The starting design was a nanobody modelled against the UPF0102 protein DBX63_05305 from Clostridia.

Target: MNRRELGALGEALALRYMQERGFVLLAKNYRALRCEIDLVLRDGKTIVFAEVKTRAASSAYGLGREAVTAAKQRNIAKAAAAYLAAYSLYDACVRFDVLEVDAANNSVTHIPGAFTL

Starting design: QVQLQESGGGLVQAGGSLTLSCAVSGLTSSLKIVGWFRQAPGKEREFVAAIGWSGGSTYYTDSVKGRFTISRDNAKNTVFLQMNSLKPEDTAVYYCAATRYRLGGLPGFPELYSYWGQGTQVTVSS

This is the structural model for those sequences.
């Protein structure tokens, strides 16, 4: 499976996982200011901006848990600010999540509030 | 509709202290968080500290924990940053910023702040 196919599978698995848990999809692959957010979701009154990280091979050591870099977090925050403004979401509760997908096992690990400081 | 004015910057020797003030005026009832960011020449603007506008939680970047204290004077709509044990690497322009978003543990993203002061220079000599 090439990288493009793996990424698409990972996003599909992550989205299904979140929808089964009551999250509402607002946007997929949202682009603004040359930045991209993999999933924009609603959890009640909270707008959740989620980064999907997909691995082809499972790892007992958590090697696929490489942190989202500070630069990536900043880029996601830029696109999130654009989303909030475009949809007039001025008083929203805002959260940034990571969804780690193990494509070999079709499993998803949800890390809520993964961006701090 | 919301204005922020920093004051209290200046030149200080390493190991010294300064207190920065941010006077907040205008339509302040919608604000959720006020914070301090800093920018050294040639570097990205970085988070320093934040406080809930109505009280509550304070947040600090790791490099200032134990040295800096953020506080708010409710009567004066003023936020303070007490900076102790200053180091040359603390040299920067310090900006006060405010947001109407409920950010929880996420106060460190300048892109989520809608209102900014003009900045006050802090210079720490060795």
């Amino acid at each position: 499976m090439n990288r493009r196919e793996l990424g698409a599978l990972g996003e599909a698995l992550a989205l299904r996982y979140m929808q089964e848990r009551g999250f509402v999809l607002l946007a997929k692959n949202y682009r603004a200011l040359r930045c991209e957010i993999d999933l924009v979701l609603r959890d009640g009154k909270t707008i959740v901006f989620a980064e999907v990280k997909t691995r082809a091979a499972s790892s007992a050591y958590g090697l696929g848990r490489e942190a989202v870099t500070a630069a990536k977090q900043r880029n996601i925050a830029k696109a999130a600010a654009a989303y909030l403004a475009a949809y007039s979401l001025y008083d929203a509760c805002v959260r940034f999540d990571v969804l780690e997908v193990d494509a070999a096992n079709n499993s998803v690990t949800h890390i809520p509030g993964a961006f701090t400081l | 509709q919301v204005q922020l004015q920093e004051s209290g910057g200046g030149l200080v020797q390493a190991g010294g202290s300064l207190t920065l003030s941010c006077a907040v005026s205008g339509l302040t009832s919608s604000l959720k968080i006020v914070g301090w960011f800093r920018q050294a020449p040639g570097k990205e603007r970085e988070f320093v500290a934040a406080i809930g506008w109505s009280g509550g939680s304070t947040y600090y970047t790791d490099s200032v924990k134990g040295r800096f204290t953020i506080s708010r004077d409710n009567a004066k709509n003023t936020v303070f940053l007490q900076m102790n044990s200053l180091k040359p690497e603390d040299t920067a322009v310090y900006y006060c910023a405010a947001t109407r978003y409920r950010l929880g543990g996420l106060p460190g993203f300048p892109e989520l702040y809608s209102y900014w002061g003009q900045g006050t220079q802090v210079t720490v000599s060795s």

The binder sat on the target mainly through CDR3 (numbering is sequential along each chain, not an antibody scheme). Its Arg100, Tyr101 and Arg102 lay along target residues Tyr90 to Val94, with Arg100 forming a salt bridge to Asp91. Its Phe109, Glu111 and Leu112 covered the target's helical face from Gln73 to Ala81 and reached Phe96 and Phe115. Framework Phe47 rested against target Leu117. All structures and binding effects here were computed, not measured, and may be mistaken.

## Mutant 1: p.Arg102Asn

Binder Arg102 paired its backbone with target Ala92 and Val94, touched Cys93 and hydrogen-bonded to the Asp91 backbone. With asparagine, predicted binding was about the same, and the starting design remained the parent. Only the Asp91 bond disappeared, suggesting that this position worked mainly through its backbone.

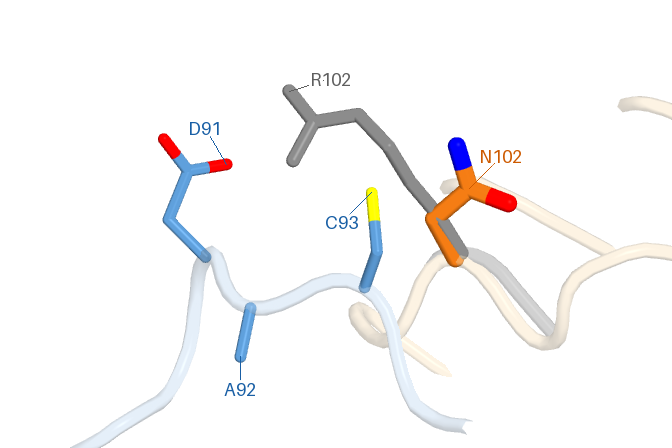
The p.Arg102Asn site, with the old side chain gray, the new one orange, and target Asp91, Ala92 and Cys93 blue. Here and below, any dashes link polar atoms that lie close in one sampled model; only those that persist from model to model count as bonds in the text.

## Mutant 2: p.Leu106Lys

Binder Leu106 only grazed target Thr116. Predicted affinity rose with lysine, and this mutant became the parent. Lys106 hydrogen-bonded to the backbone of target Gly113 and Phe115. A long side chain with a polar tip probably suited that loop better than a hydrocarbon did.

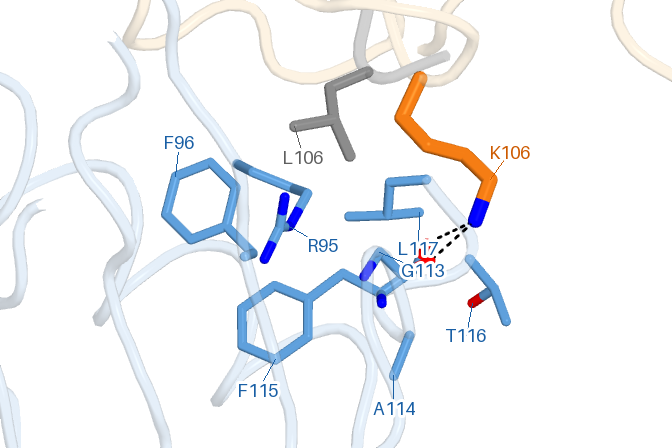
The p.Leu106Lys site beside target Gly113, Phe115 and Thr116.

## Mutant 3: p.Phe109Asn

Binder Phe109 lay among target Gln73, Ala77, Phe96, Phe115 and Leu117. The asparagine mutant was far inferior by the score and could not be placed reliably on the target. A small polar amide was presumably a poor replacement for a ring in this largely hydrophobic patch.

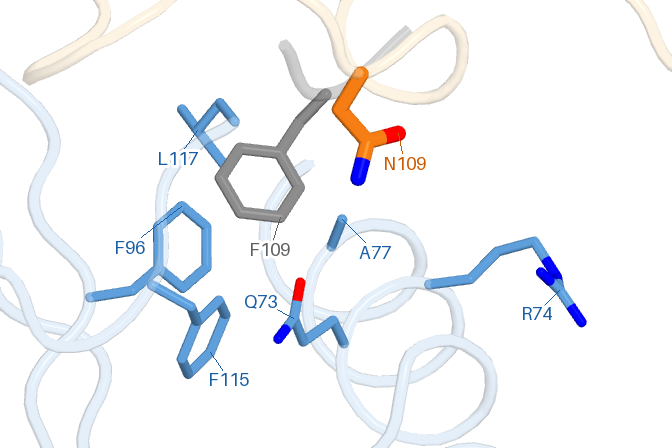
The p.Phe109Asn site among target Gln73, Ala77, Phe96, Phe115 and Leu117.

## Mutant 4: p.Glu111Trp

Binder Glu111 rested against target Arg74, Ala77 and Lys78. Tryptophan was predicted to be very harmful, and no dependable binding arrangement emerged. Losing a negative charge beside these basic residues may have been responsible, as may the added bulk.

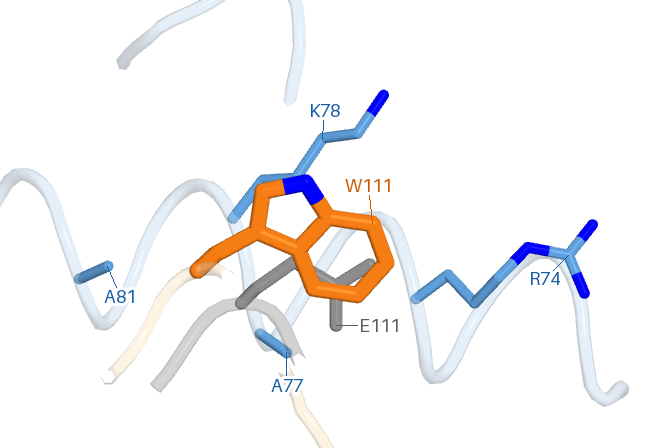
The p.Glu111Trp site facing target Arg74, Ala77 and Lys78.

## Mutant 5: p.Tyr101Val

In the parent, binder Tyr101 touched target Leu84 and Val94. Predicted binding was much weaker with valine. Val101 kept only the Val94 contact, apparently being too short to reach Leu84. Elsewhere, binder Phe109 gained contact with target Arg74, while binder Glu111 lost target Ala77.

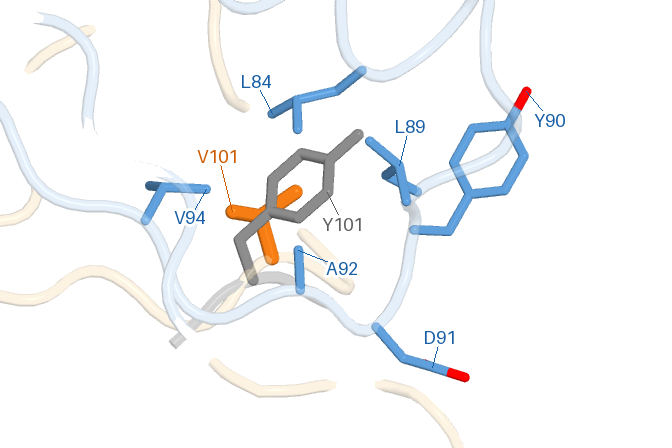
The p.Tyr101Val site with target Leu84, Tyr90 and Val94.

## Mutant 6: p.Lys106Arg

Binder Lys106 donated hydrogen bonds to the backbone of target Gly113 and Phe115. Arginine left predicted affinity essentially unchanged, so lysine stayed. Arg106 kept the Phe115 bond alone, which suggested that either long, basic donor could serve.

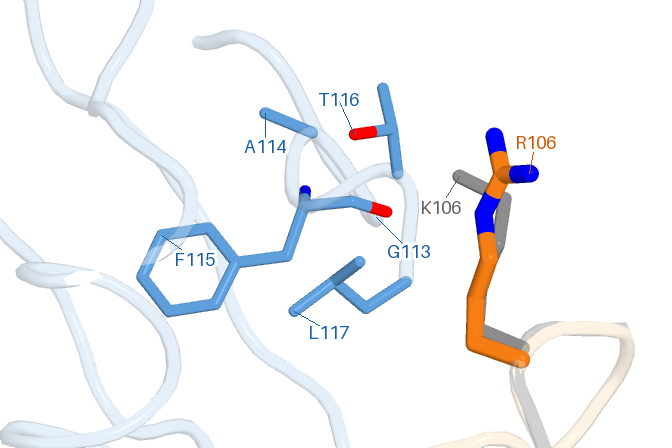
The p.Lys106Arg site along target Gly113 to Leu117.

## Mutant 7: p.Tyr101Phe

This substitution removed the hydroxyl from binder Tyr101, which lay against target Leu84 and Val94. It was predicted to be harmless but offered no clear gain, and the parent was kept. Phe101 held both contacts and added target Tyr90, so the hydroxyl seemed dispensable.

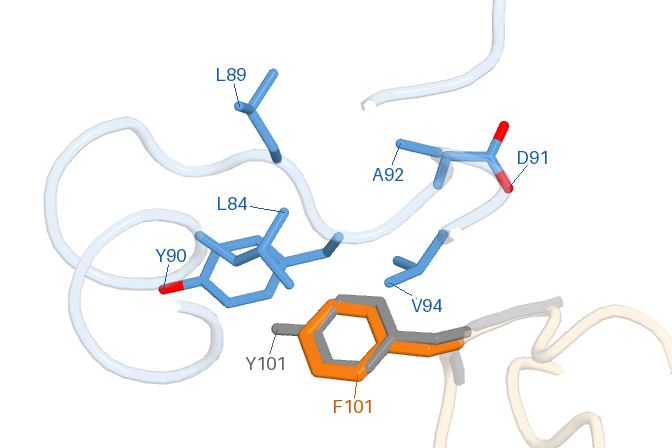
The p.Tyr101Phe site near target Leu84, Tyr90 and Val94.

## Mutant 8: p.Leu112Val

Binder Leu112 bridged target Ala81, in a helix, and Phe96, in a strand. Predicted affinity fell sharply with valine, and the binder's placement became uncertain. The shorter side chain, branched close to the backbone, probably could not fill the same space.

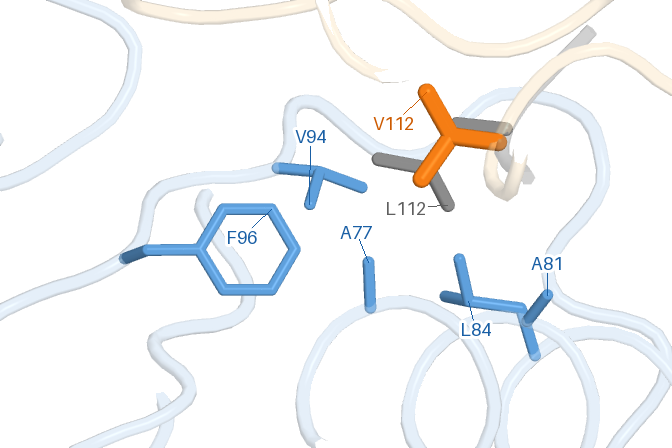
The p.Leu112Val site with target Ala81 and Phe96.

## Mutant 9: p.Tyr101Leu

Leucine replaced binder Tyr101, whose partners were target Leu84 and Val94. The mutant was predicted to bind more tightly and became the parent, with Lys106 retained. Leu101 contacted target Leu84 and Ala92, and binder Pro110 now met target Arg74. Tyrosine, phenylalanine and leucine all reached Leu84 whereas valine did not, so hydrophobic reach seemed to matter more than aromaticity. The contacts did not clearly explain leucine's advantage over the rings.

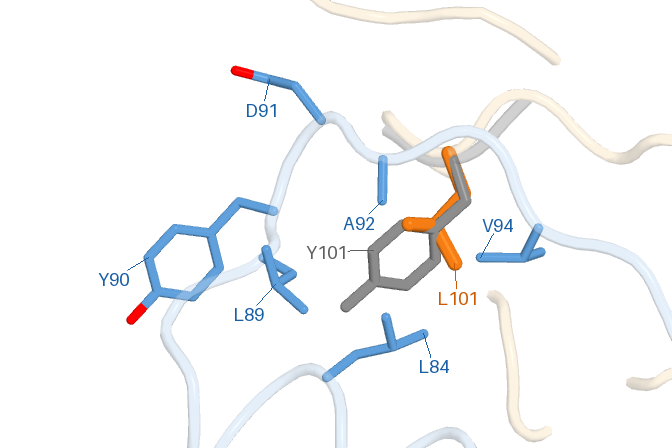
The p.Tyr101Leu site beside target Leu84, Ala92 and Val94.

## Mutant 10: p.Phe109Val

In the new parent, binder Phe109 contacted target Gln73, Ala77, Phe115 and Leu117. Valine made predicted binding far weaker and gave no trustworthy model of the complex. Hydrophobic character alone appeared insufficient without the ring's size.

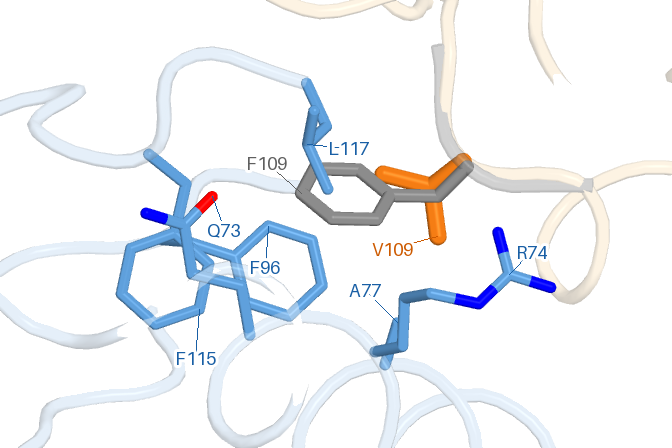
The p.Phe109Val mutant laid onto the parent's pose, with target Gln73, Ala77, Phe115 and Leu117.

## Mutant 11: p.Arg102Asn

This substitution recurred in the Leu101 parent, where binder Arg102 paired with the backbone of target Ala92 and Val94 and touched Cys93. The mutant was about level by the score and was not carried forward. Asn102 preserved all those contacts, again pointing to a backbone role. Binder Lys106 traded packing against target Thr116 for hydrogen bonds to the Gly113 and Phe115 backbone, which this parent lacked, and binder Gly104 lost a backbone bond to target Val94.

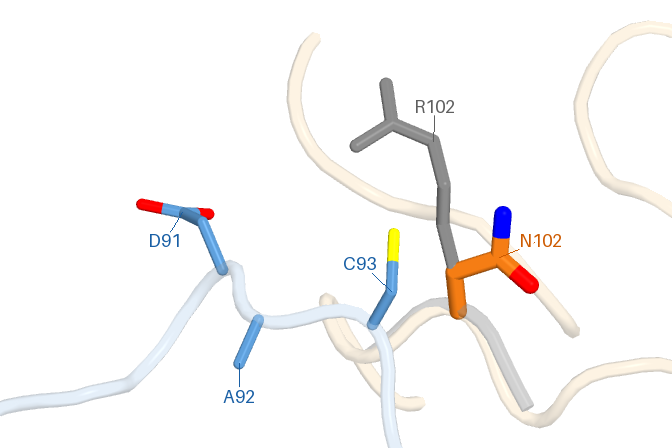
The p.Arg102Asn site alongside target Asp91, Ala92 and Cys93.

## Mutant 12: p.Phe109Trp

A larger ring replaced binder Phe109 against target Gln73, Ala77, Phe115 and Leu117. Predicted affinity fell, though less steeply than with asparagine or valine. Trp109 kept those partners and added target Arg74, but that arginine lost its contact with binder Pro110 and its salt bridge with binder Glu111. The indole may have fitted at its neighbours' expense.

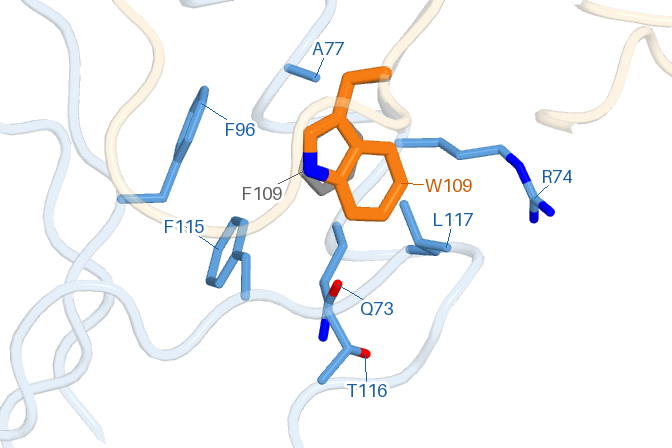
The p.Phe109Trp site among target Gln73, Arg74, Ala77 and Phe115.

## Mutant 13: p.Leu112Tyr

Binder Leu112 sat against target Ala81 and Phe96. With tyrosine, the design was predicted to bind much more weakly, and its position on the target was unresolved. Taken with the valine result, this suggested a snug site that suited neither a shorter side chain nor a bulkier, more polar one.

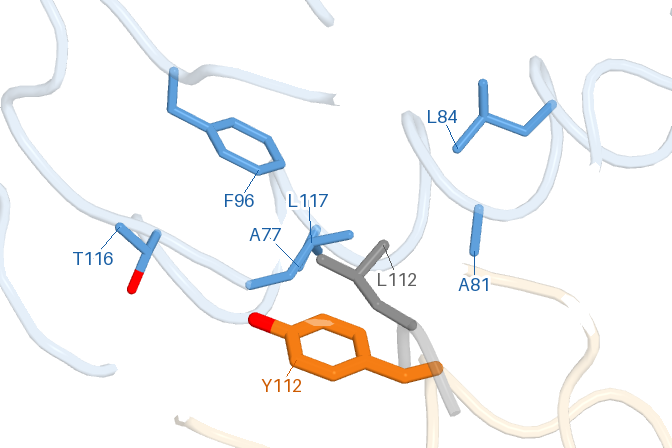
The p.Leu112Tyr site near target Ala81, Leu84 and Phe96.

## Mutant 14: p.Gly108His

Binder Gly108 shared a backbone hydrogen bond with target Leu117. Histidine was predicted to be helpful and joined Leu101 and Lys106 in the parent. In place of the old bond, His108 hydrogen-bonded to the backbone of target Phe115 and Thr116 and leaned on Thr116 and Leu117. A side chain able both to pack and to bond probably made fuller use of this terminal segment.

Binder Phe47 and Lys106 also gained contacts with target Leu117 and Gly113, respectively. Binder Phe109 lost Leu117, and binder Gly104 lost its backbone bond to target Val94.

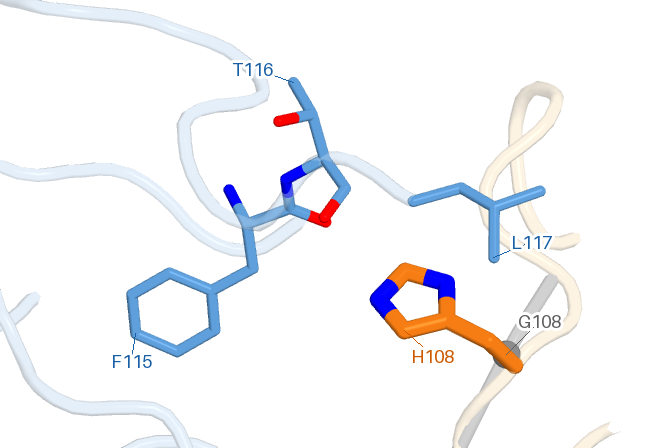
The p.Gly108His site beside target Phe115, Thr116 and Leu117.

## Mutant 15: p.Leu103Trp

Binder Leu103 made only glancing contact with target Val94. The tryptophan mutant was far inferior by the score. Trp103 reached target Ala81 and Leu117, but binder Lys106 lost target Gly113 and Thr116, and binder His108 lost its bond to target Phe115. The bulky ring likely pushed that part of CDR3 out of place.

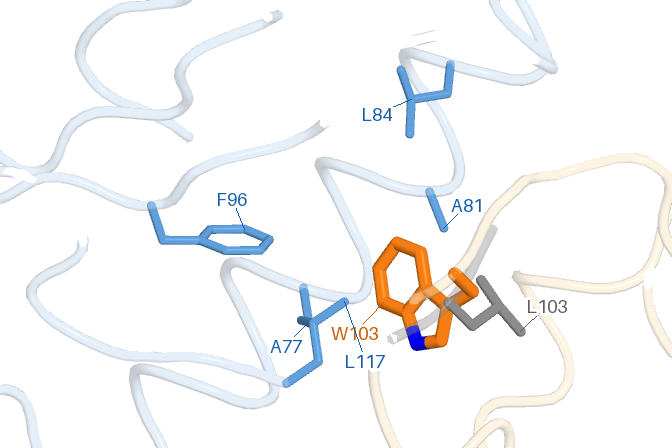
The p.Leu103Trp site, with the parent laid onto the new pose, near target Ala81, Phe96 and Leu117.

## Mutant 16: p.Phe109Leu

Binder Phe109 now touched target Gln73, Arg74, Ala77 and Phe115. Predicted binding was much weaker with leucine, and no convincing complex was obtained. Even a sizeable aliphatic side chain seemed unable to replace the flat ring.

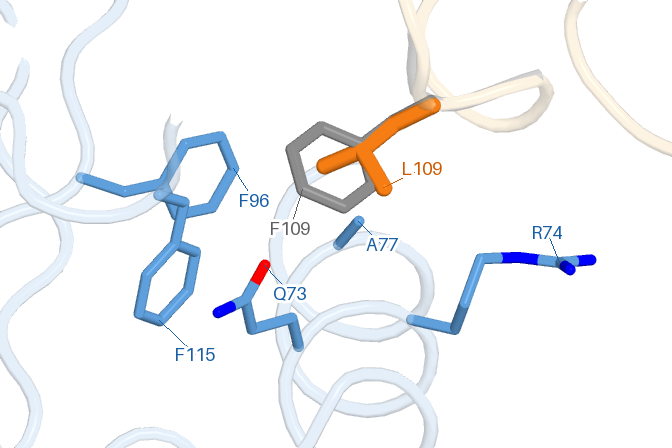
The p.Phe109Leu mutant laid onto the parent's pose, with target Gln73, Arg74, Ala77 and Phe115.

## The final design and the target's preferences

The best design overall was p.Tyr101Leu + p.Leu106Lys + p.Gly108His. It was predicted to bind far more tightly than the start, and its interface was modelled with confidence.

Final design: QVQLQESGGGLVQAGGSLTLSCAVSGLTSSLKIVGWFRQAPGKEREFVAAIGWSGGSTYYTDSVKGRFTISRDNAKNTVFLQMNSLKPEDTAVYYCAATRLRLGGKPHFPELYSYWGQGTQVTVSS

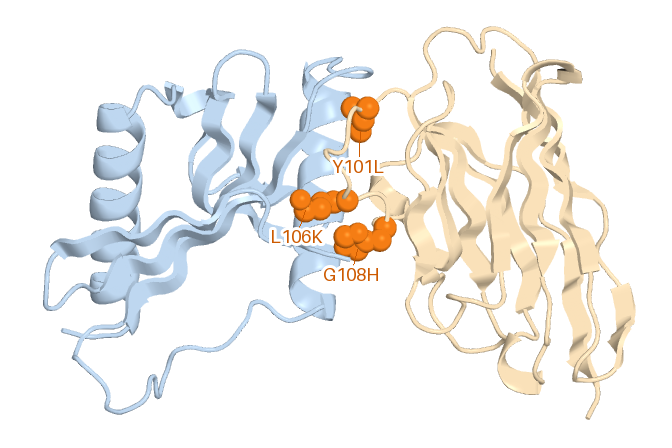
The whole final complex, with the target pale blue, the binder pale orange, and binder Leu101, Lys106 and His108 as orange spheres.

The predictions favored a closely fitted hydrophobic core at binder positions 101, 109 and 112. Position 101 needed enough reach to meet target Leu84, with leucine the best tried. Position 109 preferred phenylalanine against target Ala77 and Phe115, and position 112 preferred leucine between target Ala81 and Phe96.

Around that core, they favored lysine or arginine at 106 and histidine at 108, facing the target's terminal loop. Glutamate at 111 appeared worth keeping, although only tryptophan was tried in its place. In the final model, both it and framework Glu44 formed salt bridges with target Arg74. Position 102 supplied backbone pairing with target Ala92 and Val94 as either arginine or asparagine.

The predictions argued against valine at 101 or 112, non-aromatic residues at 109, and larger rings at 103, 109, 111 or 112. Tryptophan at 103 and at 109 each added contacts yet lowered predicted affinity, so a new contact had to be weighed against what its neighbours lost.